Substitutions in a minibinder against a Luteimonas oxidoreductase domain protein

The target is an oxidoreductase molybdopterin-binding domain-containing protein from Luteimonas, possibly just one domain of it.

Target sequence: MPLPRSLLPALLLTLPLWVGAQDARPDTAPGRASPPAAIASPQVVPLDEAARATLERHDVVFDDHGTTRRCEGVSLAALLQASGAMPVAPLRGGDLTRYVLVSARDGYRALFSLAELDPTLGGRTVLLADRCDDRPLEATRGPLRLVIAGDTRAARSVRQVERIVVVAAP

Starting binder, 76 residues: GPTYEDLDNMSEEQLAEFAKAFLKEIQKSGDESPDLLKIEDVGGAYLDAVDNGMPKSKVKKARKALIEALANWYAQ

The predicted pose of the binder on its target:
Amino acid sequence: MPLPRSLLPALLLTLPLWVGAQDARPDTAPGRASPPAAIASPQVVPLDEAARATLERHDVVFDDHGTTRRCEGVSLAALLQASGAMPVAPLRGGDLTRYVLVSARDGYRALFSLAELDPTLGGRTVLLADRCDDRPLEATRGPLRLVIAGDTRAARSVRQVERIVVVAAP
Amino acid sequence: GPTYEDLDNMSEEQLAEFAKAFLKEIQKSGDESPDLLKIEDVGGAYLDAVDNGMPKSKVKKARKALIEALANWYAQ
């Protein structure tokens, strides 16, 4: 009598066995680059004439308490990128939780997330302006003021800008 | 035009609306006389202080500067 046998054990061995084990692989990605060095926080961003002189100038129209003004200056994002405080490439990962804190001479402050400034994300145009309506800024506002395209109220338009820092969220 | 006393008797809301209207007229005229540029400067500072809810001492200082500049203009 031939032996029909035994085909069942072989079939069973091939079906269930390593379905769960298929999730168990070598758990390290080969060739992973070392993480980049930690970026200082807070990181002070230069805003003097030398820092601004090589940057492209832009215009924005802005509502100043019911008066439309045209203001000119350099992009805040470009200033941050030139100093290395903001990546030139689209923001990813932990950079999405970083923000810039801008302070006036008298201690007034406002903040912007880097994501808000990134042209591939929020794309908000924020200028560090030194002129409006073809004139230097007024003494109480200049020599440097933030001007934000599209803000309904000028509360974040920090006047007499003294300090710019980039901060990592805790 | 209004006197110093007329301006000083305005509420914060009344003076802010007066300042907005005056600064709009300066812009329309394109007049860059020193007295008008001064009003533009101190008027902007007052409107910023009010709109941003700055401490009362800062609002009071900015208010006084604006009223003085306006009164000087109207006295001419």
């Amino acid at each position: 009598m031939p032996l029909p046998r035994s085909l069942l054990p072989a079939l069973l061995l091939t079906l269930p066995l390593w379905v769960g084990a298929q999730d168990a692989r070598p758990d390290t990605a080969p060739g992973r680059a070392s993480p980049p060095a930690a970026i200082a926080s807070p990181q002070v961003v230069p805003l003097d004439e030398a820092a601004r002189a090589t940057l492209e100038r832009h215009d924005v129209v802005f509502d100043d308490h019911g008066t439309t003004r045209r203001c000119e200056g350099v992009s805040l994002a470009a200033l941050l990128q030139a100093s290395g405080a903001m990546p030139v490439a689209p923001l990813r990962g932990g950079d999405l939780t970083r923000y810039v804190l801008v302070s006036a001479r008298d201690g007034y402050r406002a903040l912007f997330s880097l994501a808000e400034l990134d042209p591939t994300l929020g794309g908000r145009t924020v200028l560090l302006a030194d002129r409006c309506d073809d004139r230097p800024l007024e003494a109480t506002r200049g020599p440097l003021r933030l001007v934000i395209a599209g803000d309904t109220r000028a509360a974040r338009s920090v006047r007499q800008v003294e300090r710019i820092v980039v901060v990592a969220a805790p | 035009g209004p006197t110093y006393e007329d301006l000083d008797n305005m509420s914060e809301e009344q003076l802010a609306e007066f300042a907005k209207a005056f600064l709009k007229e300066i812009q329309k005229s394109g007049d860059e006389s020193p007295d008008l540029l001064k009003i533009e400067d101190v008027g902007g500072a007052y409107l910023d202080a009010v709109d941003n809810g700055m401490p009362k001492s800062k609002v009071k200082k900015a208010r006084k500067a604006l009223i003085e500049a306006l009164a000087n203009w109207y006295a001419q």

All structures and effects here are computed by comparing predicted interfaces, and none is measured.

Variant 1. The binder takes serine in place of Lys20 and tyrosine in place of Asp48. Lys20, in helix 2, rests against target His65. Asp48, in helix 3, hydrogen-bonds to the same histidine and forms salt bridges with target Arg141 and Arg145, despite lying near target Asp64. The pair is predicted to be damaging, and the starting design remains the parent. No reliable binding mode emerges. Tyrosine cannot replace the charge pairing and serine has little reach, so either could be responsible.

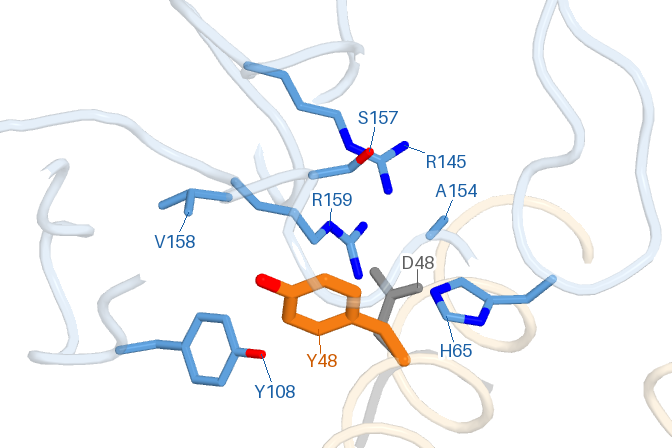
Tyrosine in place of Asp48 near target His65, Arg145 and Arg159, with the old side chain gray, the new one orange and target residues blue. The close-ups each come from a single predicted structure, whose polar contacts are dashed; only those that persist from model to model count as bonds in the text.

Variant 2. Tyrosine in place of Asp48 now comes with asparagine in place of Leu47, a helix 3 residue that lies against target His65. This variant ranks far lower than the parent. Its placement on the target is uncertain. Removing a nonpolar contact with the histidine along with the neighboring salt bridges plausibly undermines the whole patch.

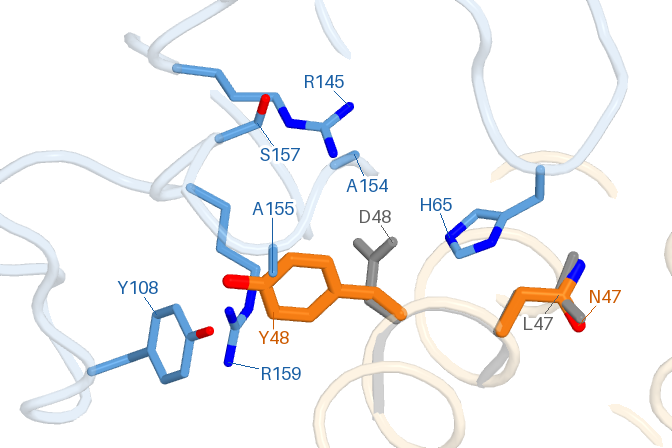
Tyrosine in place of Asp48 and asparagine in place of Leu47, overlaid on the parent's pose near target His65, Arg145 and Arg159.

Variant 3. The only substitution is tyrosine in place of Leu47, the binder's aliphatic contact with target His65. The predicted effect is strongly negative, so leucine stays. Again the binder has no dependable pose. Changing this position alone is enough to do harm, perhaps because a long, rigid ring cannot fit where leucine does.

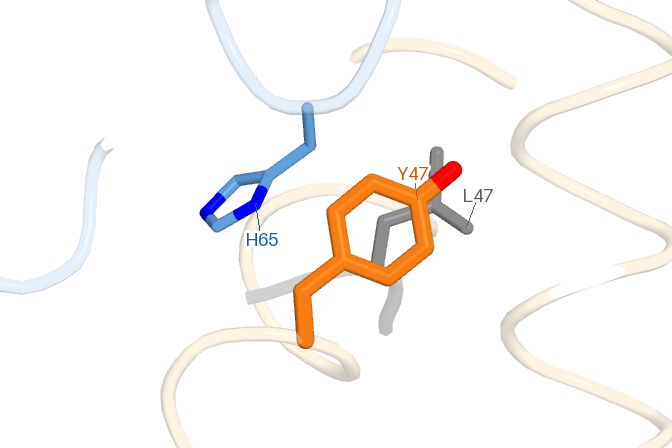
Tyrosine in place of Leu47, beside target His65.

Variant 4. The binder receives tyrosine in place of Gln27 and alanine in place of Asp41. Gln27, in helix 2, touches target Thr67 and hydrogen-bonds to the backbone of Thr68. Asp41, in helix 3, sits against the target's Glu138–Thr140 loop and hydrogen-bonds to Ala139 and Thr140. The variant is expected to be a stronger binder and becomes the parent. In a shifted pose, Tyr27 lies across target Thr67 and Arg69 and hydrogen-bonds to Glu138. Ala41 keeps only a backbone hydrogen bond to Thr140, while binder Glu40 now contacts Glu138. The ring's broader surface may help, as may removing an acid beside Glu138, but the contributions cannot be separated.

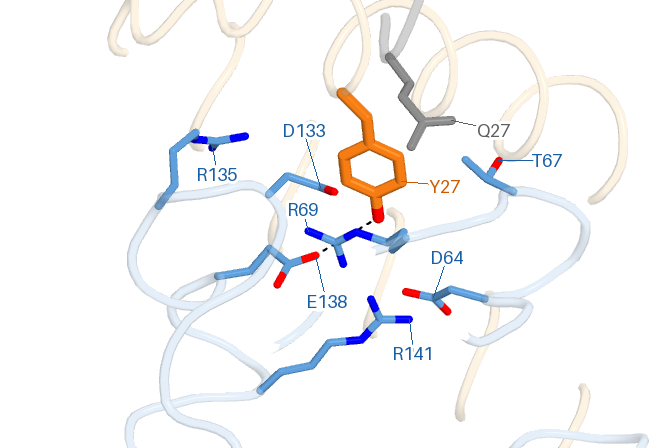
Tyrosine in place of Gln27, with target Thr67, Arg69, Glu138 and Arg141.

Variant 5. A binder loop gets proline in place of Gly30 and lysine in place of Glu32. Gly30 has no consistent target contact, and Glu32 forms a salt bridge with target Arg135. The variant is far superior by the score, and both substitutions carry forward. Pro30 grazes Arg135, Lys32 lies against it despite their like charges, and the backbone of binder Ser29 gains a hydrogen bond to it. Elsewhere, binder Asp48 loses a salt bridge with target Arg159. Charge pairing does not explain the gain; proline may instead stiffen the loop in a shape that presents its backbone to the arginine.

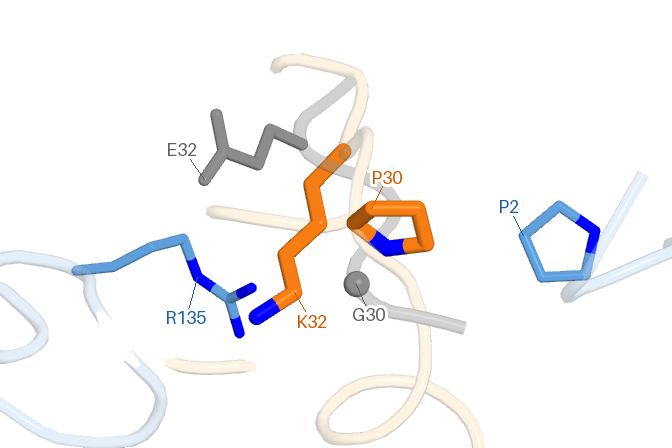
Proline in place of Gly30 and lysine in place of Glu32 near target Arg135, with the old binder overlaid on the new pose.

Variant 6. Glutamine goes in place of Met54, a binder loop residue that leans on target Tyr108. The variant ranks lower, and methionine is retained. Gln54 makes only a glancing contact with the ring. A flexible, nonpolar thioether probably suits this aromatic surface better than a polar amide of similar length.

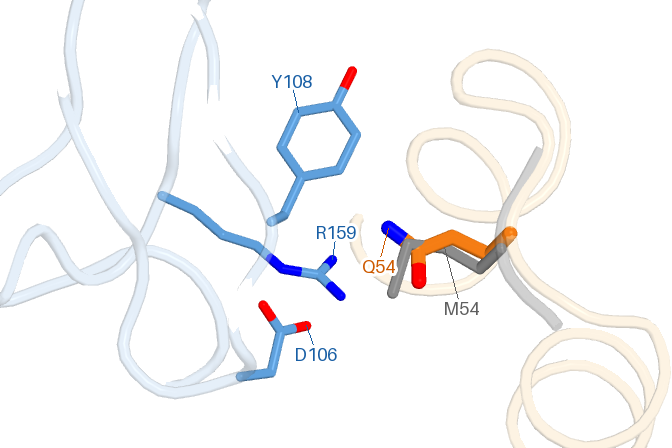
Glutamine in place of Met54, near target Asp106, Tyr108 and Arg159.

Variant 7. Aspartate in place of Asn52 accompanies glutamine in place of Met54. Both original residues touch target Tyr108, and Asn52, in helix 3, also hydrogen-bonds to it. The combination is predicted to be severely damaging and is dropped. It yields no trustworthy pose. Since Gln54 alone costs less, aspartate seems to add harm, possibly by removing a hydrogen-bond donor and putting a charge against the ring.

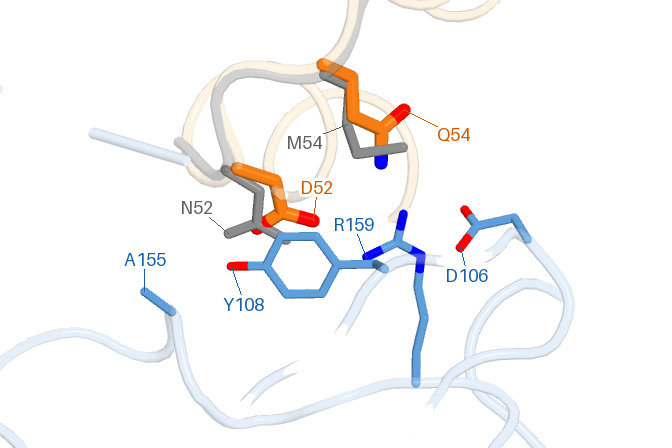
Aspartate in place of Asn52 and glutamine in place of Met54, overlaid on the parent's pose near target Asp106, Tyr108 and Arg159.

Variant 8. The substitutions are asparagine in place of Phe18 and histidine in place of Asn52. Phe18, in helix 2, has no regular contact with the target, while Asn52 touches and hydrogen-bonds to target Tyr108. The predicted effect is positive, making this the new parent. Asn18 also stays out of the interface. His52 contacts target Tyr108 and Ala155 and hydrogen-bonds to Arg159 and the backbone of Ala154. Its ring, which offers both a flat surface and polar atoms, is the likelier source of the gain, although it is not tested alone.

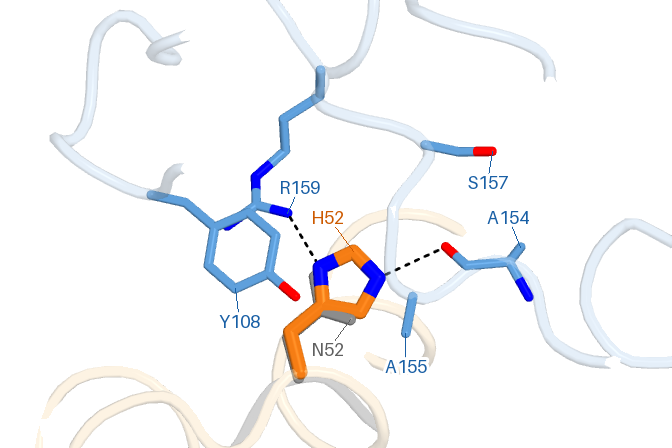
Histidine in place of Asn52, among target Tyr108, Ala154, Ala155 and Arg159.

Variant 9. Helix 3 carries aspartate in place of Glu40, which presses against target Glu138 despite their shared negative charge. This variant is expected to be a much weaker binder, and Glu40 stays. The pose moves, with Asp40 forming salt bridges to target Arg69 and Arg141. Binder Tyr27 finds other contacts but loses Arg69 and the hydrogen bond it makes to Arg141 in the parent, and binder Lys32 no longer rests on target Arg135. The new salt bridges appear to come at the expense of a better overall arrangement.

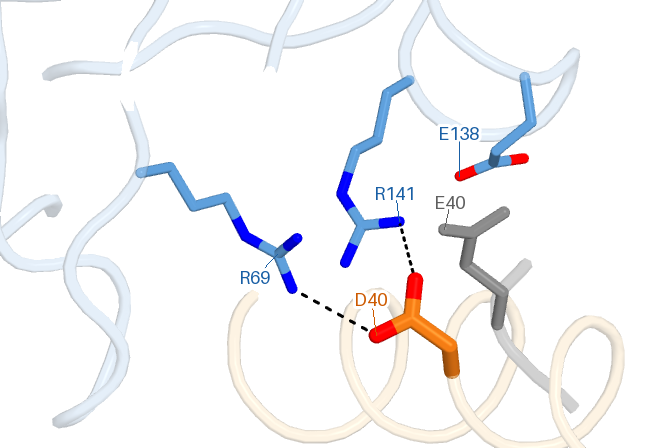
Aspartate in place of Glu40, with target Arg69, Glu138 and Arg141.

Variant 10. Serine in place of Glu40 puts a small, neutral residue where the binder's acid meets target Glu138. By the score the variant is far inferior, and the parent is unchanged. No convincing pose is found, so relieving the apparent repulsion is not enough. Serine and aspartate are both shorter than glutamate, which suggests that reach matters here.

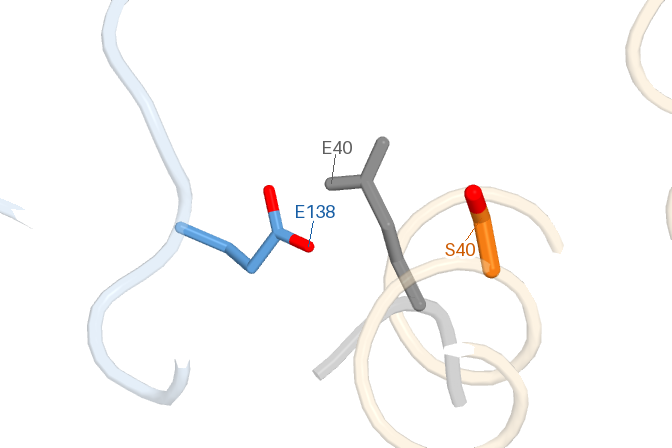
Serine in place of Glu40, beside target Glu138.

Variant 11. The binder takes valine in place of Leu47 and asparagine in place of Asp48. Both originals contact target His65, and Asp48 pairs with target Arg141 and Arg145. The variant ranks much lower and is set aside. Its binding mode is unresolved. Although both changes look conservative, valine is shorter and less suited to a helix, and asparagine lacks the charge for salt bridges; either could account for the result.

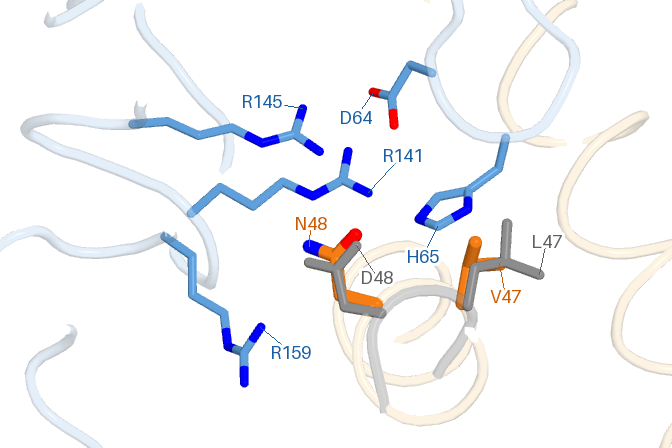
Valine in place of Leu47 and asparagine in place of Asp48, overlaid on the parent's pose near target His65, Arg141 and Arg145.

Variant 12. Glutamate returns in place of Lys32, together with tyrosine in place of Ala41. Lys32 lies along target Arg135, and Ala41 hydrogen-bonds through its backbone to target Thr140. The predicted effect is markedly negative, and neither is kept. Glu32 does not recover its salt bridge or any stable contact. Tyr41 covers target Ala139 and Thr140, but binder Ala45 loses Thr140, and binder Asp51 and His52 lose hydrogen bonds to target Arg153 and Ala154, respectively. The bulky ring may lever helix 3 out of position, though the change at 32 could also contribute.

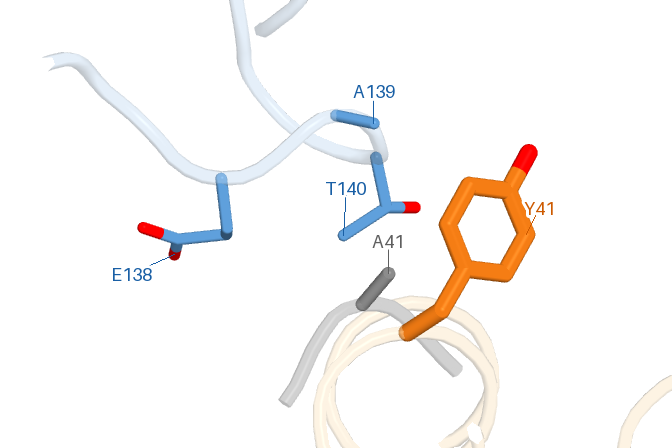
Tyrosine in place of Ala41, next to target Glu138, Ala139 and Thr140.

Variant 13. This variant has glutamine in place of Pro30 and tryptophan in place of Gly44. Pro30 brushes target Arg135, and Gly44, in helix 3, only just reaches target Arg141. Much weaker binding is expected, so the parent stands. Gln30 makes no lasting contact. Trp44 spreads over target Asp64, His65, Arg69, Glu138 and Arg141, hydrogen-bonding to Glu138. However, binder Tyr27 loses its hydrogen bond to Arg141 and binder Asp48 its salt bridge to target Arg145. The indole may crowd this polar patch, and the loop may also loosen without proline.

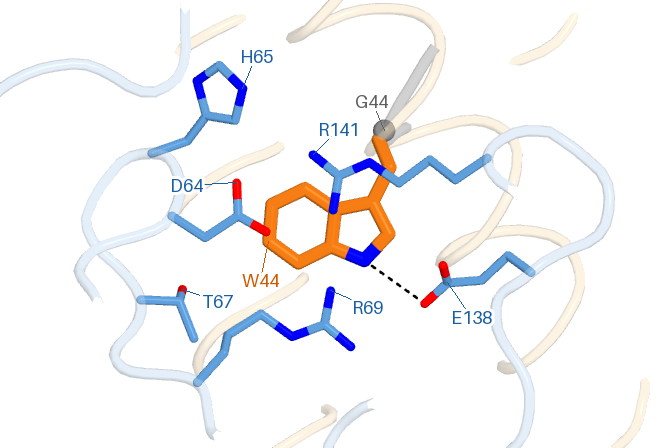
Tryptophan in place of Gly44, among target Asp64, His65, Arg69, Glu138 and Arg141.

Variant 14. Helix 4 receives histidine in place of Lys58, which forms a salt bridge with target Asp106 in the starting design but scarcely reaches it in the parent. The substitution is predicted to be advantageous and is adopted. His58 settles against Asp106. A compact ring may hold this contact more steadily than a long, mobile lysine.

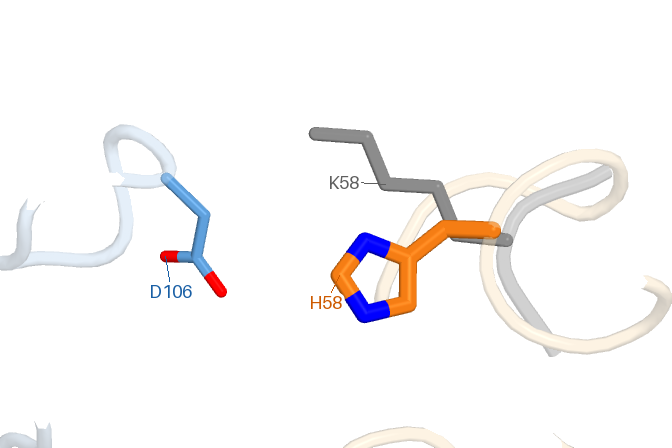
Histidine in place of Lys58, beside target Asp106.

Variant 15. Leucine in place of Lys24 is paired with histidine in place of Ala45. Lys24, in helix 2, makes marginal contact with target Thr67, and Ala45, in helix 3, sits against target Thr140. The result is far inferior by the score and is not carried forward. Leu24 contacts Thr67 and His45 still meets Thr140, but binder Tyr27 loses its interactions with target Arg69 and Arg141. Extra bulk at 45 may disturb the fit of the helices, although leucine cannot be ruled out.

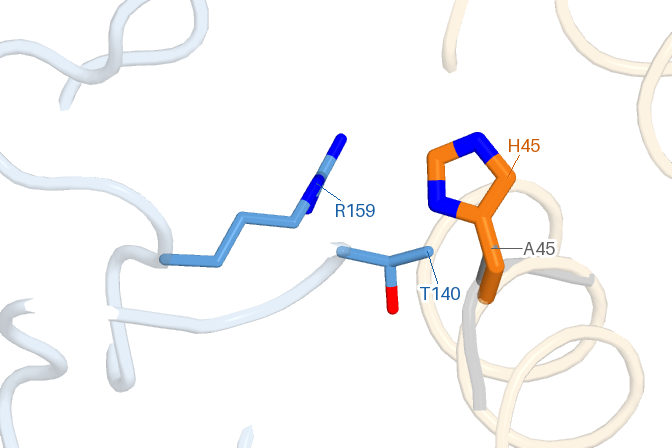
Histidine in place of Ala45, near target Thr140 and Arg159.

Variant 16. Helix 2 gets glutamate in place of Lys20, which contacts target His65, and tyrosine in place of Lys24, which skims target Thr67. The pair is predicted to be highly damaging, and both lysines stay. The binder cannot be placed with confidence. Losing positive charge near target Asp64 is one possible cause, and crowding by the tyrosine is another.

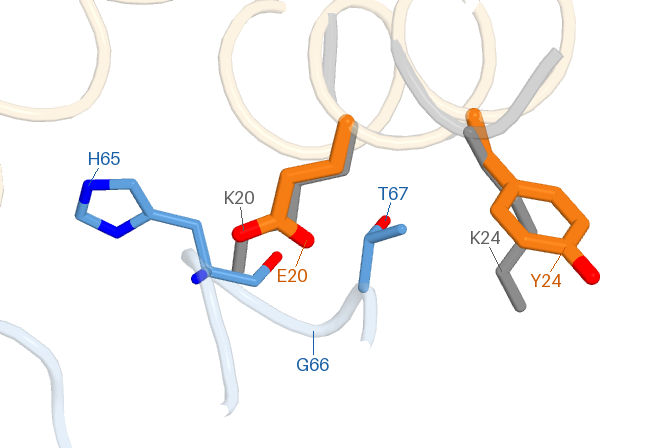
Glutamate in place of Lys20 and tyrosine in place of Lys24, overlaid on the parent's pose near target His65, Gly66 and Thr67.

Variant 17. The binder's loops take tyrosine in place of Ser29 and isoleucine in place of Met54. Ser29 hydrogen-bonds through its backbone to target Arg135, and Met54 rests on target Tyr108. The variant ranks far below the parent, which is kept. Tyr29 lacks the hydrogen bond and only grazes Arg135. Ile54 still contacts Tyr108, but binder His58 loses target Asp106. Each substitution may distort its own loop, and their effects are not separated.

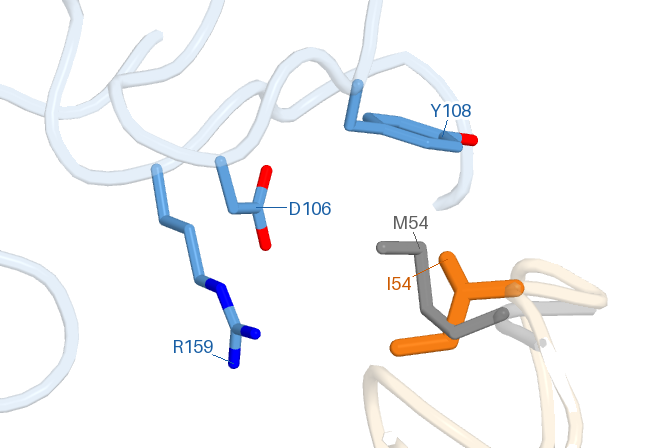
Isoleucine in place of Met54, near target Asp106, Tyr108 and Arg159.

The best design is variant 14, which combines Asn18, Tyr27, Pro30, Lys32, Ala41, His52 and His58. It ranks far higher than the starting design, and its interface is confidently predicted.

Final binder: GPTYEDLDNMSEEQLAENAKAFLKEIYKSPDKSPDLLKIEAVGGAYLDAVDHGMPKSHVKKARKALIEALANWYAQ

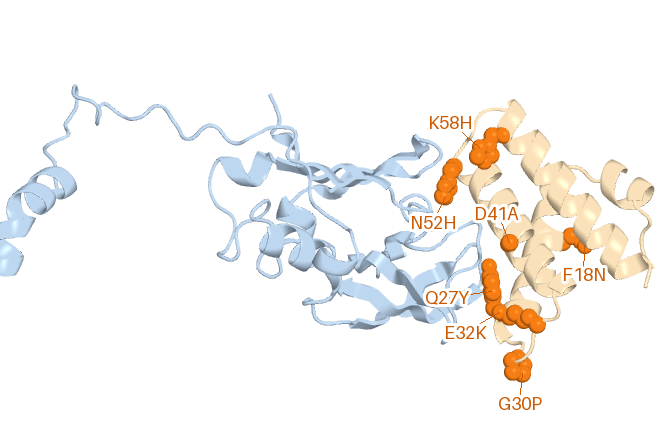
The final complex, with the target pale blue, the binder pale orange and the side chains that differ from the start as orange spheres.

Against this target, the predictions favor a binder that surrounds target His65 with Lys20, Leu47, Asp48 and Asp51. Leucine is preferred at 47. The acids at 48 and 51 suit the target's arginines: in the final model, Asp48 pairs with Arg141 and Arg159, and Asp51 with Arg153. Binder position 40 favors a full-length glutamate, even beside target Glu138.

Around that center, the favored design has tyrosine at 27 against target Thr67, Arg69 and Arg141, and a Ser29–Pro30 loop whose backbone hydrogen-bonds to target Arg135, with Lys32 alongside. Target Tyr108 is best served by histidine at binder position 52 and flexible, nonpolar methionine at 54, and target Asp106 by histidine at 58. Several of these preferences rest on paired substitutions, so they are less certain individually.

The predictions argue against shortening Glu40, replacing Leu47 or putting a polar amide at 54. Paired changes also caution against removing the charge at 48, adding an acid at 20 or 52, and placing bulky rings at 41, 44 or 45, where helix 3 runs close to the target. Extra contacts or salt bridges are not favored when they displace the interactions already there.